Tuning a minibinder against a Burkholderia isomerase

The target is 5-carboxymethyl-2-hydroxymuconate isomerase from the Burkholderia cepacia complex. Its site is a mostly helical surface, met by the sheet of a 69-residue minibinder. All structures and outcomes here are model predictions, untested by experiment.

Target sequence: MPHLIIETTESASHVVAHDELAKTLHLVARSIDIFPPDAIRTRLHVARRALIGNGDEDAISVHVIVRIARGWTTVARRNVCERLVGALHHLFDRASEDRPVALSVEISEVDPEARVQWHNLRERAARRCGAGHDDERKPAAALSPSPGSPPLRGGGAWSA

Starting binder: MEVLALEISPKGRRLRARFRDDDGDEWVALGWRNDDGVWVSVTYARVGEEPQPDPRFERAFERFLARLR

A model of the two together, with the target as the first chain:
Amino acid sequence: MPHLIIETTESASHVVAHDELAKTLHLVARSIDIFPPDAIRTRLHVARRALIGNGDEDAISVHVIVRIARGWTTVARRNVCERLVGALHHLFDRASEDRPVALSVEISEVDPEARVQWHNLRERAARRCGAGHDDERKPAAALSPSPGSPPLRGGGAWSA
Amino acid sequence: MEVLALEISPKGRRLRARFRDDDGDEWVALGWRNDDGVWVSVTYARVGEEPQPDPRFERAFERFLARLR
């Protein structure tokens, strides 16, 4: 169930394209062990109007809300936040030397009794890879991803 | 354990690394040093693979960090 909800400003695209920002955070999330990799849903929203701090037109804001089921430890939640905000620092630290930049990640926990979901994302990914199948034991332990995901062809954060 | 490539940002807060662990696996990793001064593995992958969780990486990353001191 992990949802990555990215809220950002148009000005962020002057540093990294909005599509690349979303893709980078999605790929970072795929390395997080409590996230079933084929169930991650990432979306990016650009604010029509944004006032950041003192209102500088160059100011950049990137805020990520990670929506997950309740039941994970404080350490696990902190680790998620630190991995994602660390990715934002890799993308934006240089820009922060000459303009205001605000980067943040927060966890939004969902009561499992207050949500209903259905998806075939994991099943469809396994069929394309020819490996694994749905492994849906204990929801509180996160869905274990099937091994054998295809290699990255050089994701943006890693390409030398 | 062998460090094959290492780049640390000018302010020392970000790293990009390639290293071979004691089992012979090669890793690529991005790190970020949080406000407590602790290195966090932002993302990682075996060379030639997609990022995916791997418990052996966490031990390998700890040993990699120990070599940097």

Initially, the binder's third and fourth strands cover the target's Val28, Ser31 and the helix spanning Glu82 to His90. At the edges, binder Arg14 pairs with target Asp93, and binder Glu58 with target Arg83.

Every replacement is made in the current lead, at first the starting binder, and is carried forward only if the mutant takes over that role.

1. Introduced into this binder, valine 42 to threonine is predicted to impair binding severely. On the fourth strand, valine packs against the target's Val28, Gly86 and Ala87. Threonine misses Val28, and the shifted binder's Val40 leaves target Arg83. The shapes are similar, so the likely cost is a hydroxyl on a nonpolar patch.

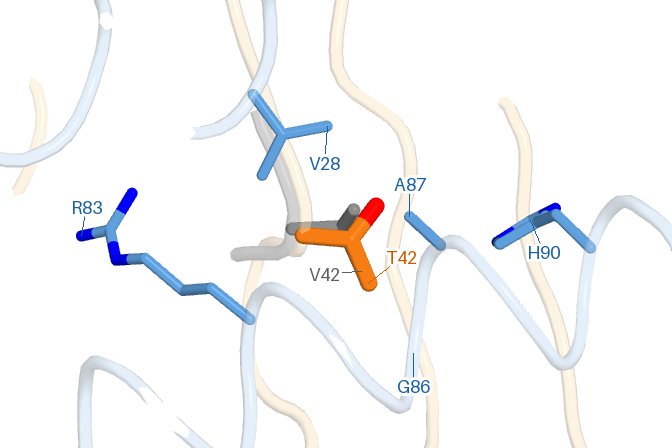
Valine 42 to threonine by target Val28, Gly86 and Ala87, with the old side chain gray, the new orange and target residues blue. These views use one predicted model apiece and draw its polar contacts as dashes; the text follows the consensus of the predictions, so the two can differ.

2. In the asparagine 34 to leucine mutant, the modelled interaction is greatly weakened. This third-strand asparagine hydrogen-bonds to target Glu82, which leucine's hydrocarbon side chain cannot do. The mutant has no reliable placement, so blaming that bond is an inference.

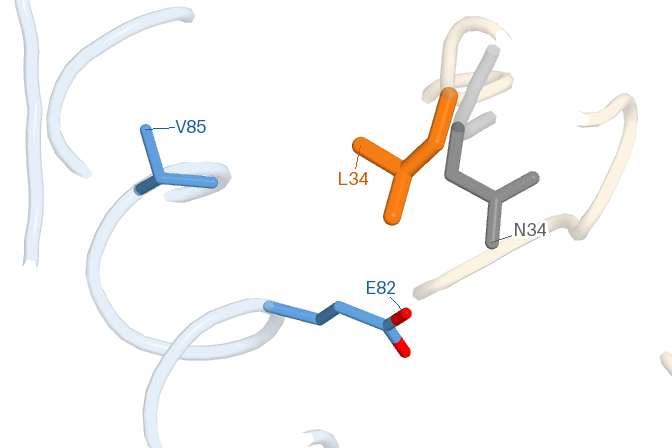
Asparagine 34 to leucine by target Glu82 and Val85.

3. The predicted affinity with glutamate 50 to tyrosine roughly equals that of the current lead. The loop glutamate has no stable partner here, and tyrosine only grazes target Arg30. Binder Tyr44 settles against target Ser31, to no apparent benefit.

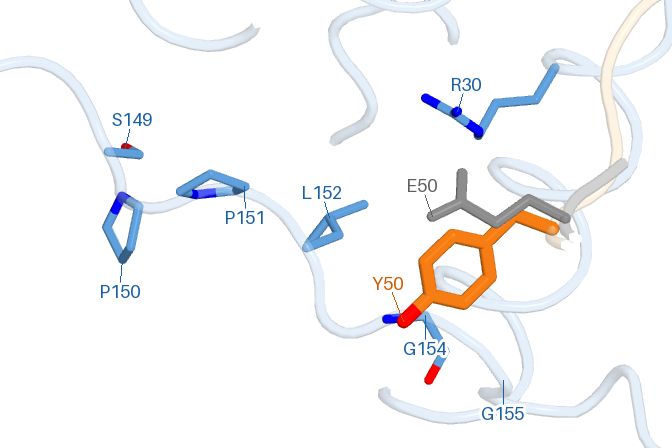
Glutamate 50 to tyrosine near target Arg30 and Pro151.

4. With proline 53 to alanine, computed affinity rises. Both residues pack from their loop against target Ser31 and Asp33, but alanine adds a backbone-to-backbone hydrogen bond with target Arg30. Binder Pro51 also gains a backbone hydrogen bond to that arginine. Unlike proline, alanine has a backbone NH to donate and more freedom to bend, which may let the loop seat better. This mutant becomes the current lead.

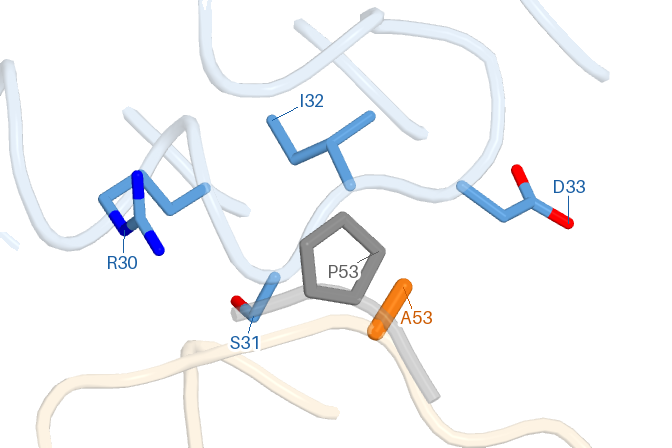
Proline 53 to alanine by target Arg30, Ser31 and Asp33, with the old binder laid onto the new pose.

5. With valine 28 to methionine in place, predicted binding falls. Both side chains reach from the binder's third strand to target Trp158, so the contacts leave the drop unexplained. Perhaps branched valine simply suits a strand better.

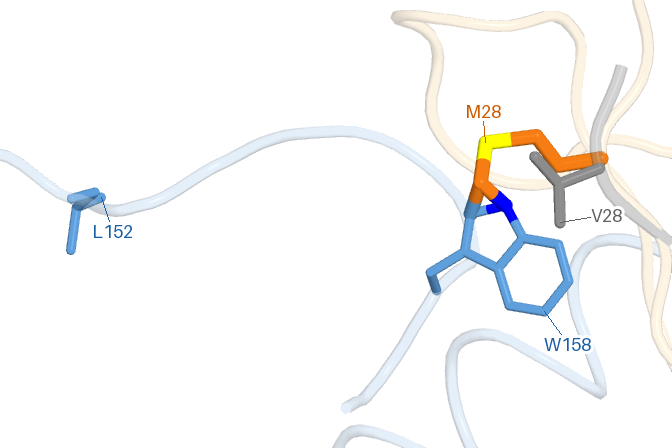
Binder valine 28 to methionine near target Leu152 and Trp158.

6. Once serine 41 to valine and glutamate 50 to aspartate are made, the binder is expected to bind more tightly. On the fourth strand, serine's hydrogen bond to target Arg83 gives way to valine packing, plausibly against the arginine's hydrocarbon stem. In the current lead, Glu50 forms a salt bridge with target Arg30 and touches Leu27 and Arg137; the shorter aspartate keeps only Leu27. Neither replacement can be credited alone, and both go forward as the current lead.

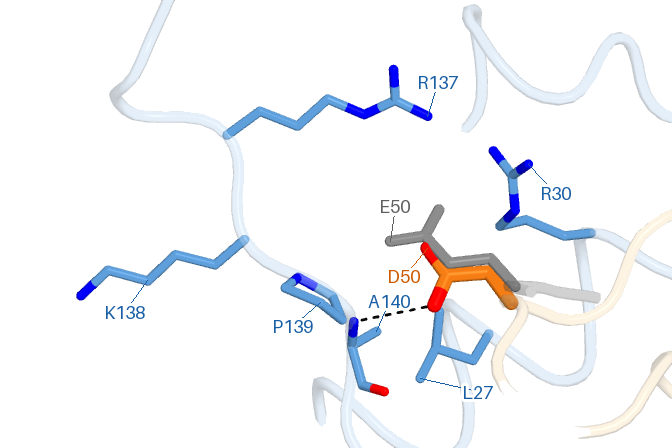
Glutamate 50 to aspartate by target Leu27, Arg30 and Arg137.

7. Introduced together, tryptophan 32 to tyrosine and threonine 43 to asparagine sharply impair modelled binding. The third-strand tryptophan covers target Val85, Gly86 and His89. The fourth-strand threonine packs on target Val28 and Trp158 while hydrogen-bonding to Ser31. A smaller ring and a lost methyl group could each loosen the packing, but the mutant cannot be placed with confidence.

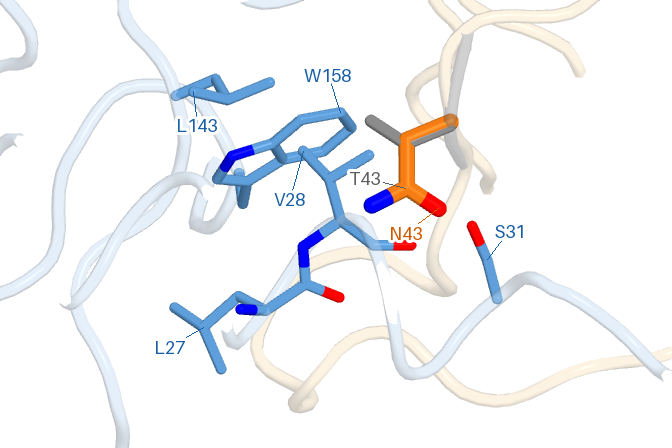
Threonine 43 to asparagine by target Val28, Ser31 and Trp158, with the mutant laid onto the earlier design's pose.

8. In the arginine 46 to methionine mutant, the predicted interaction is weakened. Neither residue holds the target from this fourth-strand position, so the effect is presumably indirect. As the binder moves, its Val40 gains packing on target Arg83, but its Pro51 loses the hydrogen bond to target Arg30.

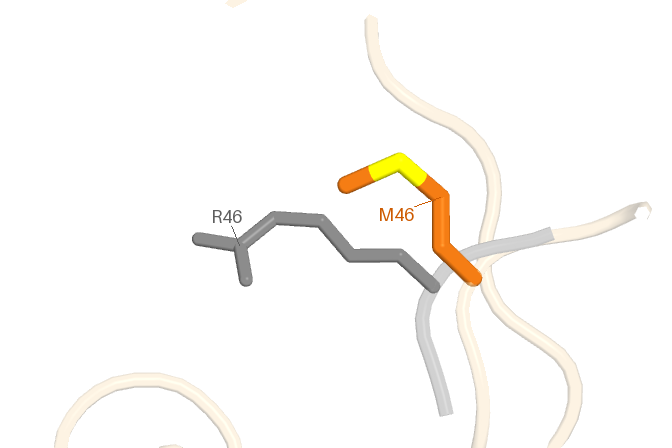
Arginine 46 to methionine, with no target residue close enough to draw.

9. The affinity computed for glutamate 58 to aspartate about matches the current lead's. Both acids form a salt bridge from the binder's helix to target Arg83, suggesting that charge matters more here than length.

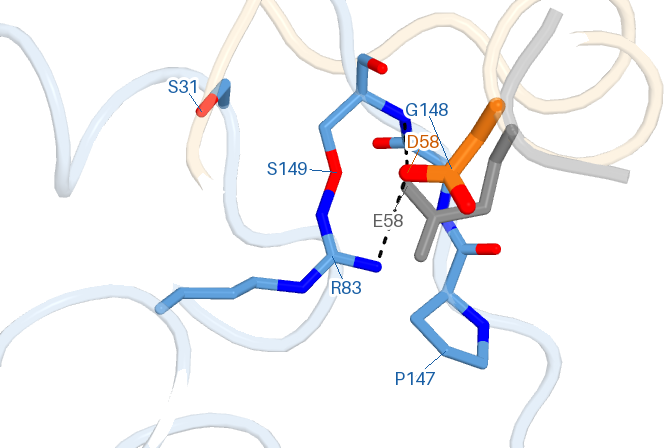
Glutamate 58 to aspartate by target Arg83.

10. With tryptophan 32 to asparagine, predicted affinity falls steeply, and no dependable pose emerges. Glycine has no side chain, so target Gly86 leaves room for a broad ring to lie between Val85 and His89. A small amide probably cannot fill that space. Here position 32 is changed alone, which isolates its importance.

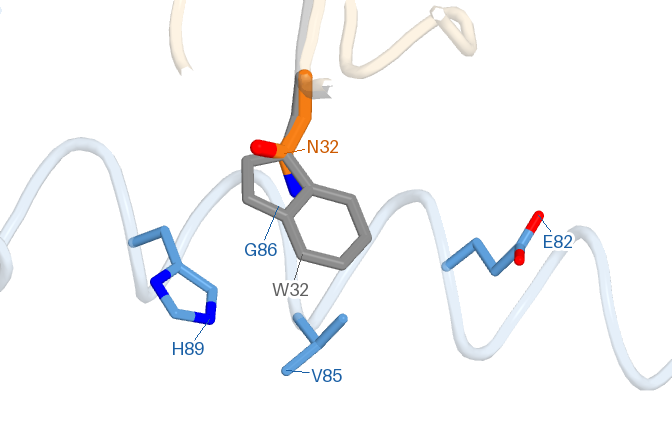
Tryptophan 32 to asparagine by target Val85, Gly86 and His89, with the mutant laid onto the earlier design's pose.

11. With leucine 30 to glutamate and aspartate 50 to tryptophan in place, modelled binding falls. The third-strand leucine packs against target His90, Leu143 and Trp158; glutamate trades Leu143 for a salt bridge with Arg153. Tryptophan keeps target Leu27 and adds Arg30. Elsewhere, binder Arg16 meets target Trp158, while binder Ala53 leaves target Ser31. Charge in a largely nonpolar cluster or bulk in the loop could be responsible.

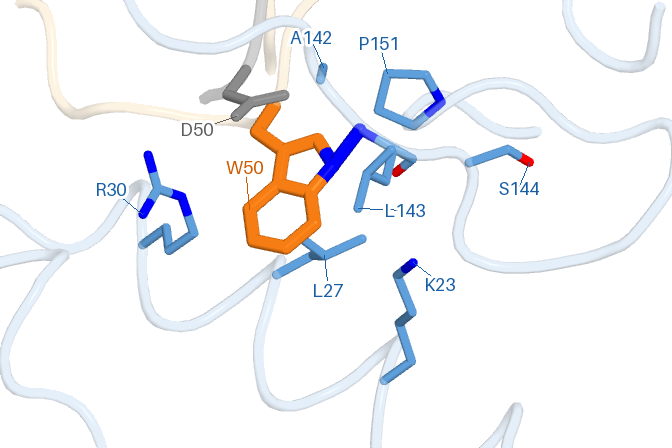
Aspartate 50 to tryptophan by target Leu27 and Arg30.

12. Once leucine 15 to phenylalanine and arginine 16 to alanine are made, the binder is predicted to bind far more loosely. On the second strand, leucine only brushes target His90, phenylalanine also brushes Trp158, and neither residue at position 16 has a lasting partner. The damage seems to come from repositioning: binder Val41 and Glu58 lose target Arg83, and binder Asp50 loses target Leu27, although binder Val42 regains target Val28.

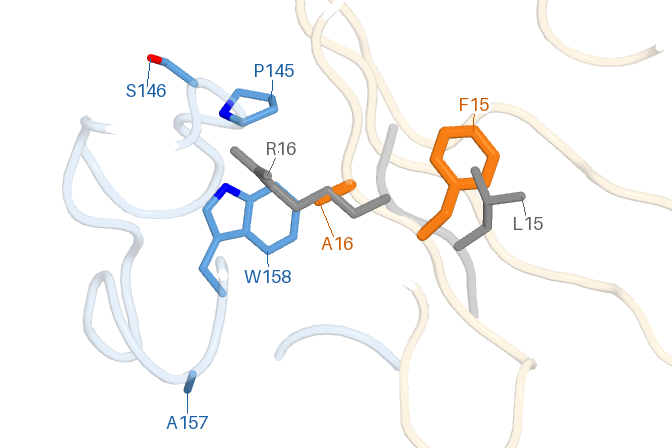
Leucine 15 to phenylalanine and arginine 16 to alanine near target Pro145 and Trp158.

13. Introduced into the current lead, lysine 11 to leucine has little effect on predicted binding. The loop lysine only skims target Glu97, and leucine makes no consistent contact. Those opposite charges appear to contribute little.

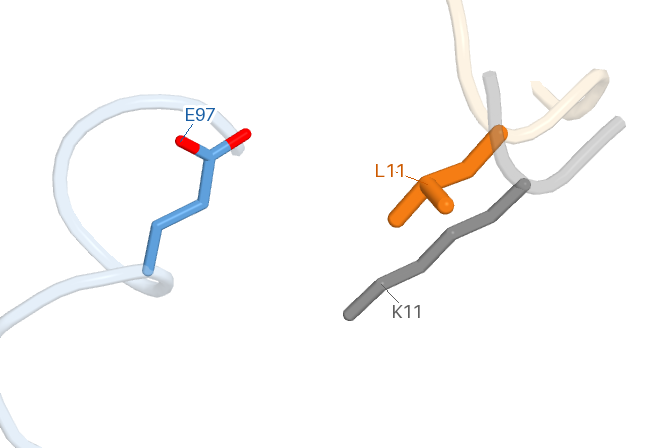
Lysine 11 to leucine near target Glu97.

14. In the mutant with leucine 30 to methionine and valine 40 to leucine, the computed interaction is much weaker. Methionine keeps target His90 and Trp158 but loses Leu143, while fourth-strand position 40 still packs on target Glu82. Binder Asn34 loses its hydrogen bond to Glu82, and binder Glu58 its salt bridge to target Arg83. Either longer side chain might nudge these polar partners apart.

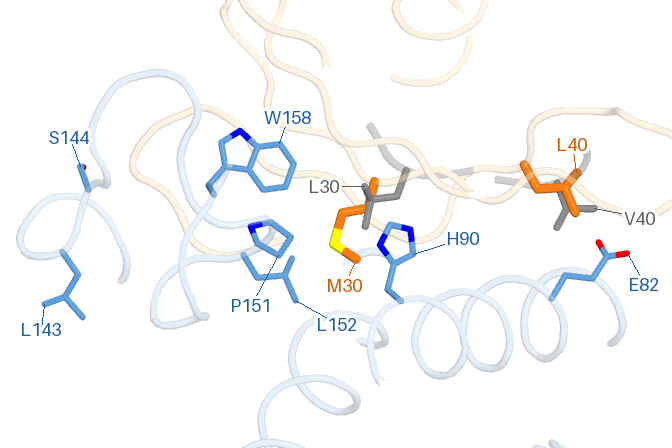
Leucine 30 to methionine and valine 40 to leucine by target Glu82, His90, Leu143 and Trp158.

15. The expected affinity with glutamate 62 to glutamine is close to the current lead's. This helix glutamate has no regular target contact, and glutamine just reaches target Arg83, so the charge seems dispensable.

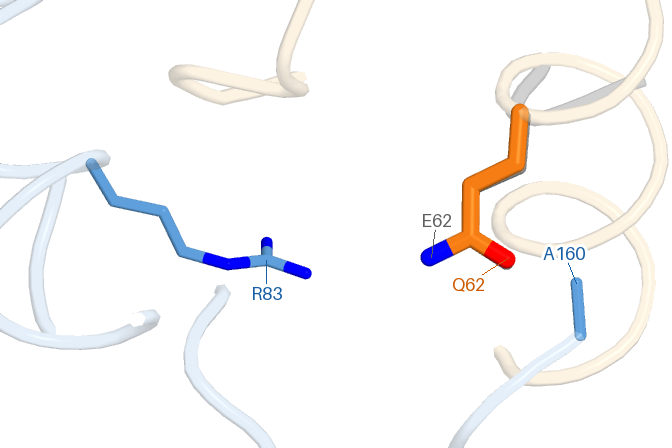
Glutamate 62 to glutamine near target Arg83 and Ala160.

16. With arginine 16 to phenylalanine and tyrosine 44 to glutamine, predicted affinity drops sharply. Position 16 still has no firm partner. On the fourth strand, tyrosine lightly touches target Ser31 and Arg83, whereas glutamine hydrogen-bonds to Ser31's backbone and to Arg83. Binder Trp32 also gains target Glu82. However, binder Asp50 leaves target Leu27, and binder Pro51 and Ala53 lose their hydrogen bonds to target Arg30. Releasing that loop apparently outweighs the new contacts.

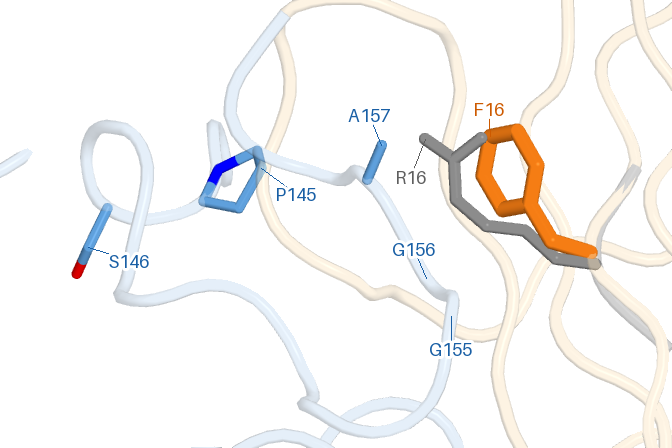
Arginine 16 to phenylalanine near target Pro145, Ser146 and Ala157.

17. With proline 51 to glutamine in place, modelled binding falls a long way. Glutamine keeps proline's packing on target Leu27 and adds Leu143, but gives up the backbone hydrogen bond to target Arg30. Binder Asp50 also loses Leu27, and binder Val41 and Glu58 lose target Arg83. Proline's rigidity may hold this loop in shape.

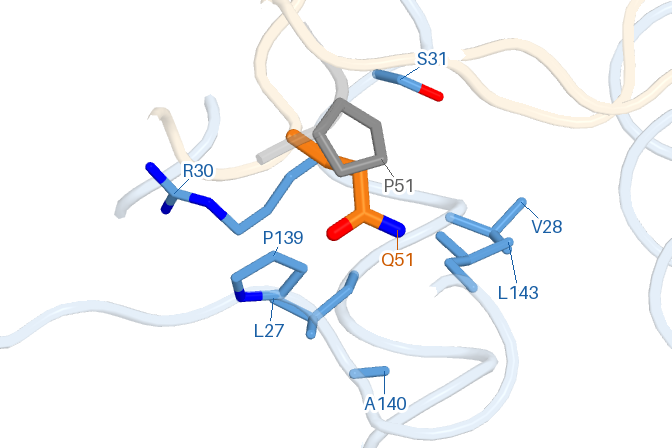
Proline 51 to glutamine by target Leu27, Arg30 and Leu143.

18. Once alanine 45 to tyrosine is made, the binder is predicted to bind much as before. This fourth-strand alanine grazes target Trp158, and tyrosine merely adds a glancing touch on Ser159. The ring seems to find room but little to grip.

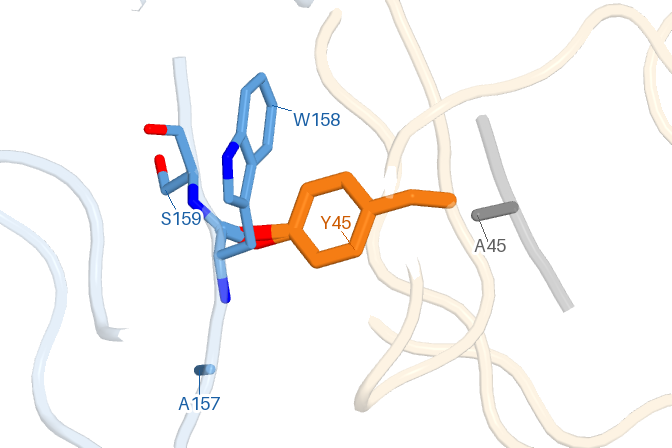
Alanine 45 to tyrosine near target Trp158 and Ser159.

The best design is mutant 6, combining proline 53 to alanine, serine 41 to valine and glutamate 50 to aspartate. It is predicted to bind far better than the starting binder, with a confidently modelled interface.

Final binder: MEVLALEISPKGRRLRARFRDDDGDEWVALGWRNDDGVWVVVTYARVGEDPQADPRFERAFERFLARLR

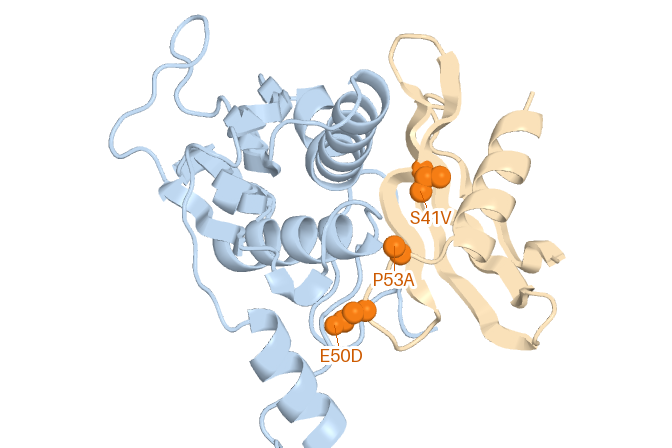
The final complex, with the target pale blue, the binder pale orange and side chains that differ from the start as orange spheres.

The predictions favor a nonpolar center: binder Trp32 over target Val85, Gly86 and His89, and binder Val42 against target Gly86 and Ala87. Binder Leu30, Val40 and Thr43 also seem worth keeping, though they are only changed in pairs.

Around that center, the models favor binder Asn34 hydrogen-bonding to target Glu82, and an acid of either length at position 58 for target Arg83. They also favor a loop that grips target Arg30 through its backbone, with proline at 51 and alanine at 53, and they prefer Val41 and Asp50 as a pair. The final interface includes untested salt bridges from binder Arg14 and Asp36 to target Asp93 and Arg78, respectively.

The predictions argue against small polar residues at binder positions 32 and 42, leucine at 34, and methionine at 28 or 46. Above all, they discourage replacements that add a local contact while pulling the binder off the target's Arg30 or Arg83.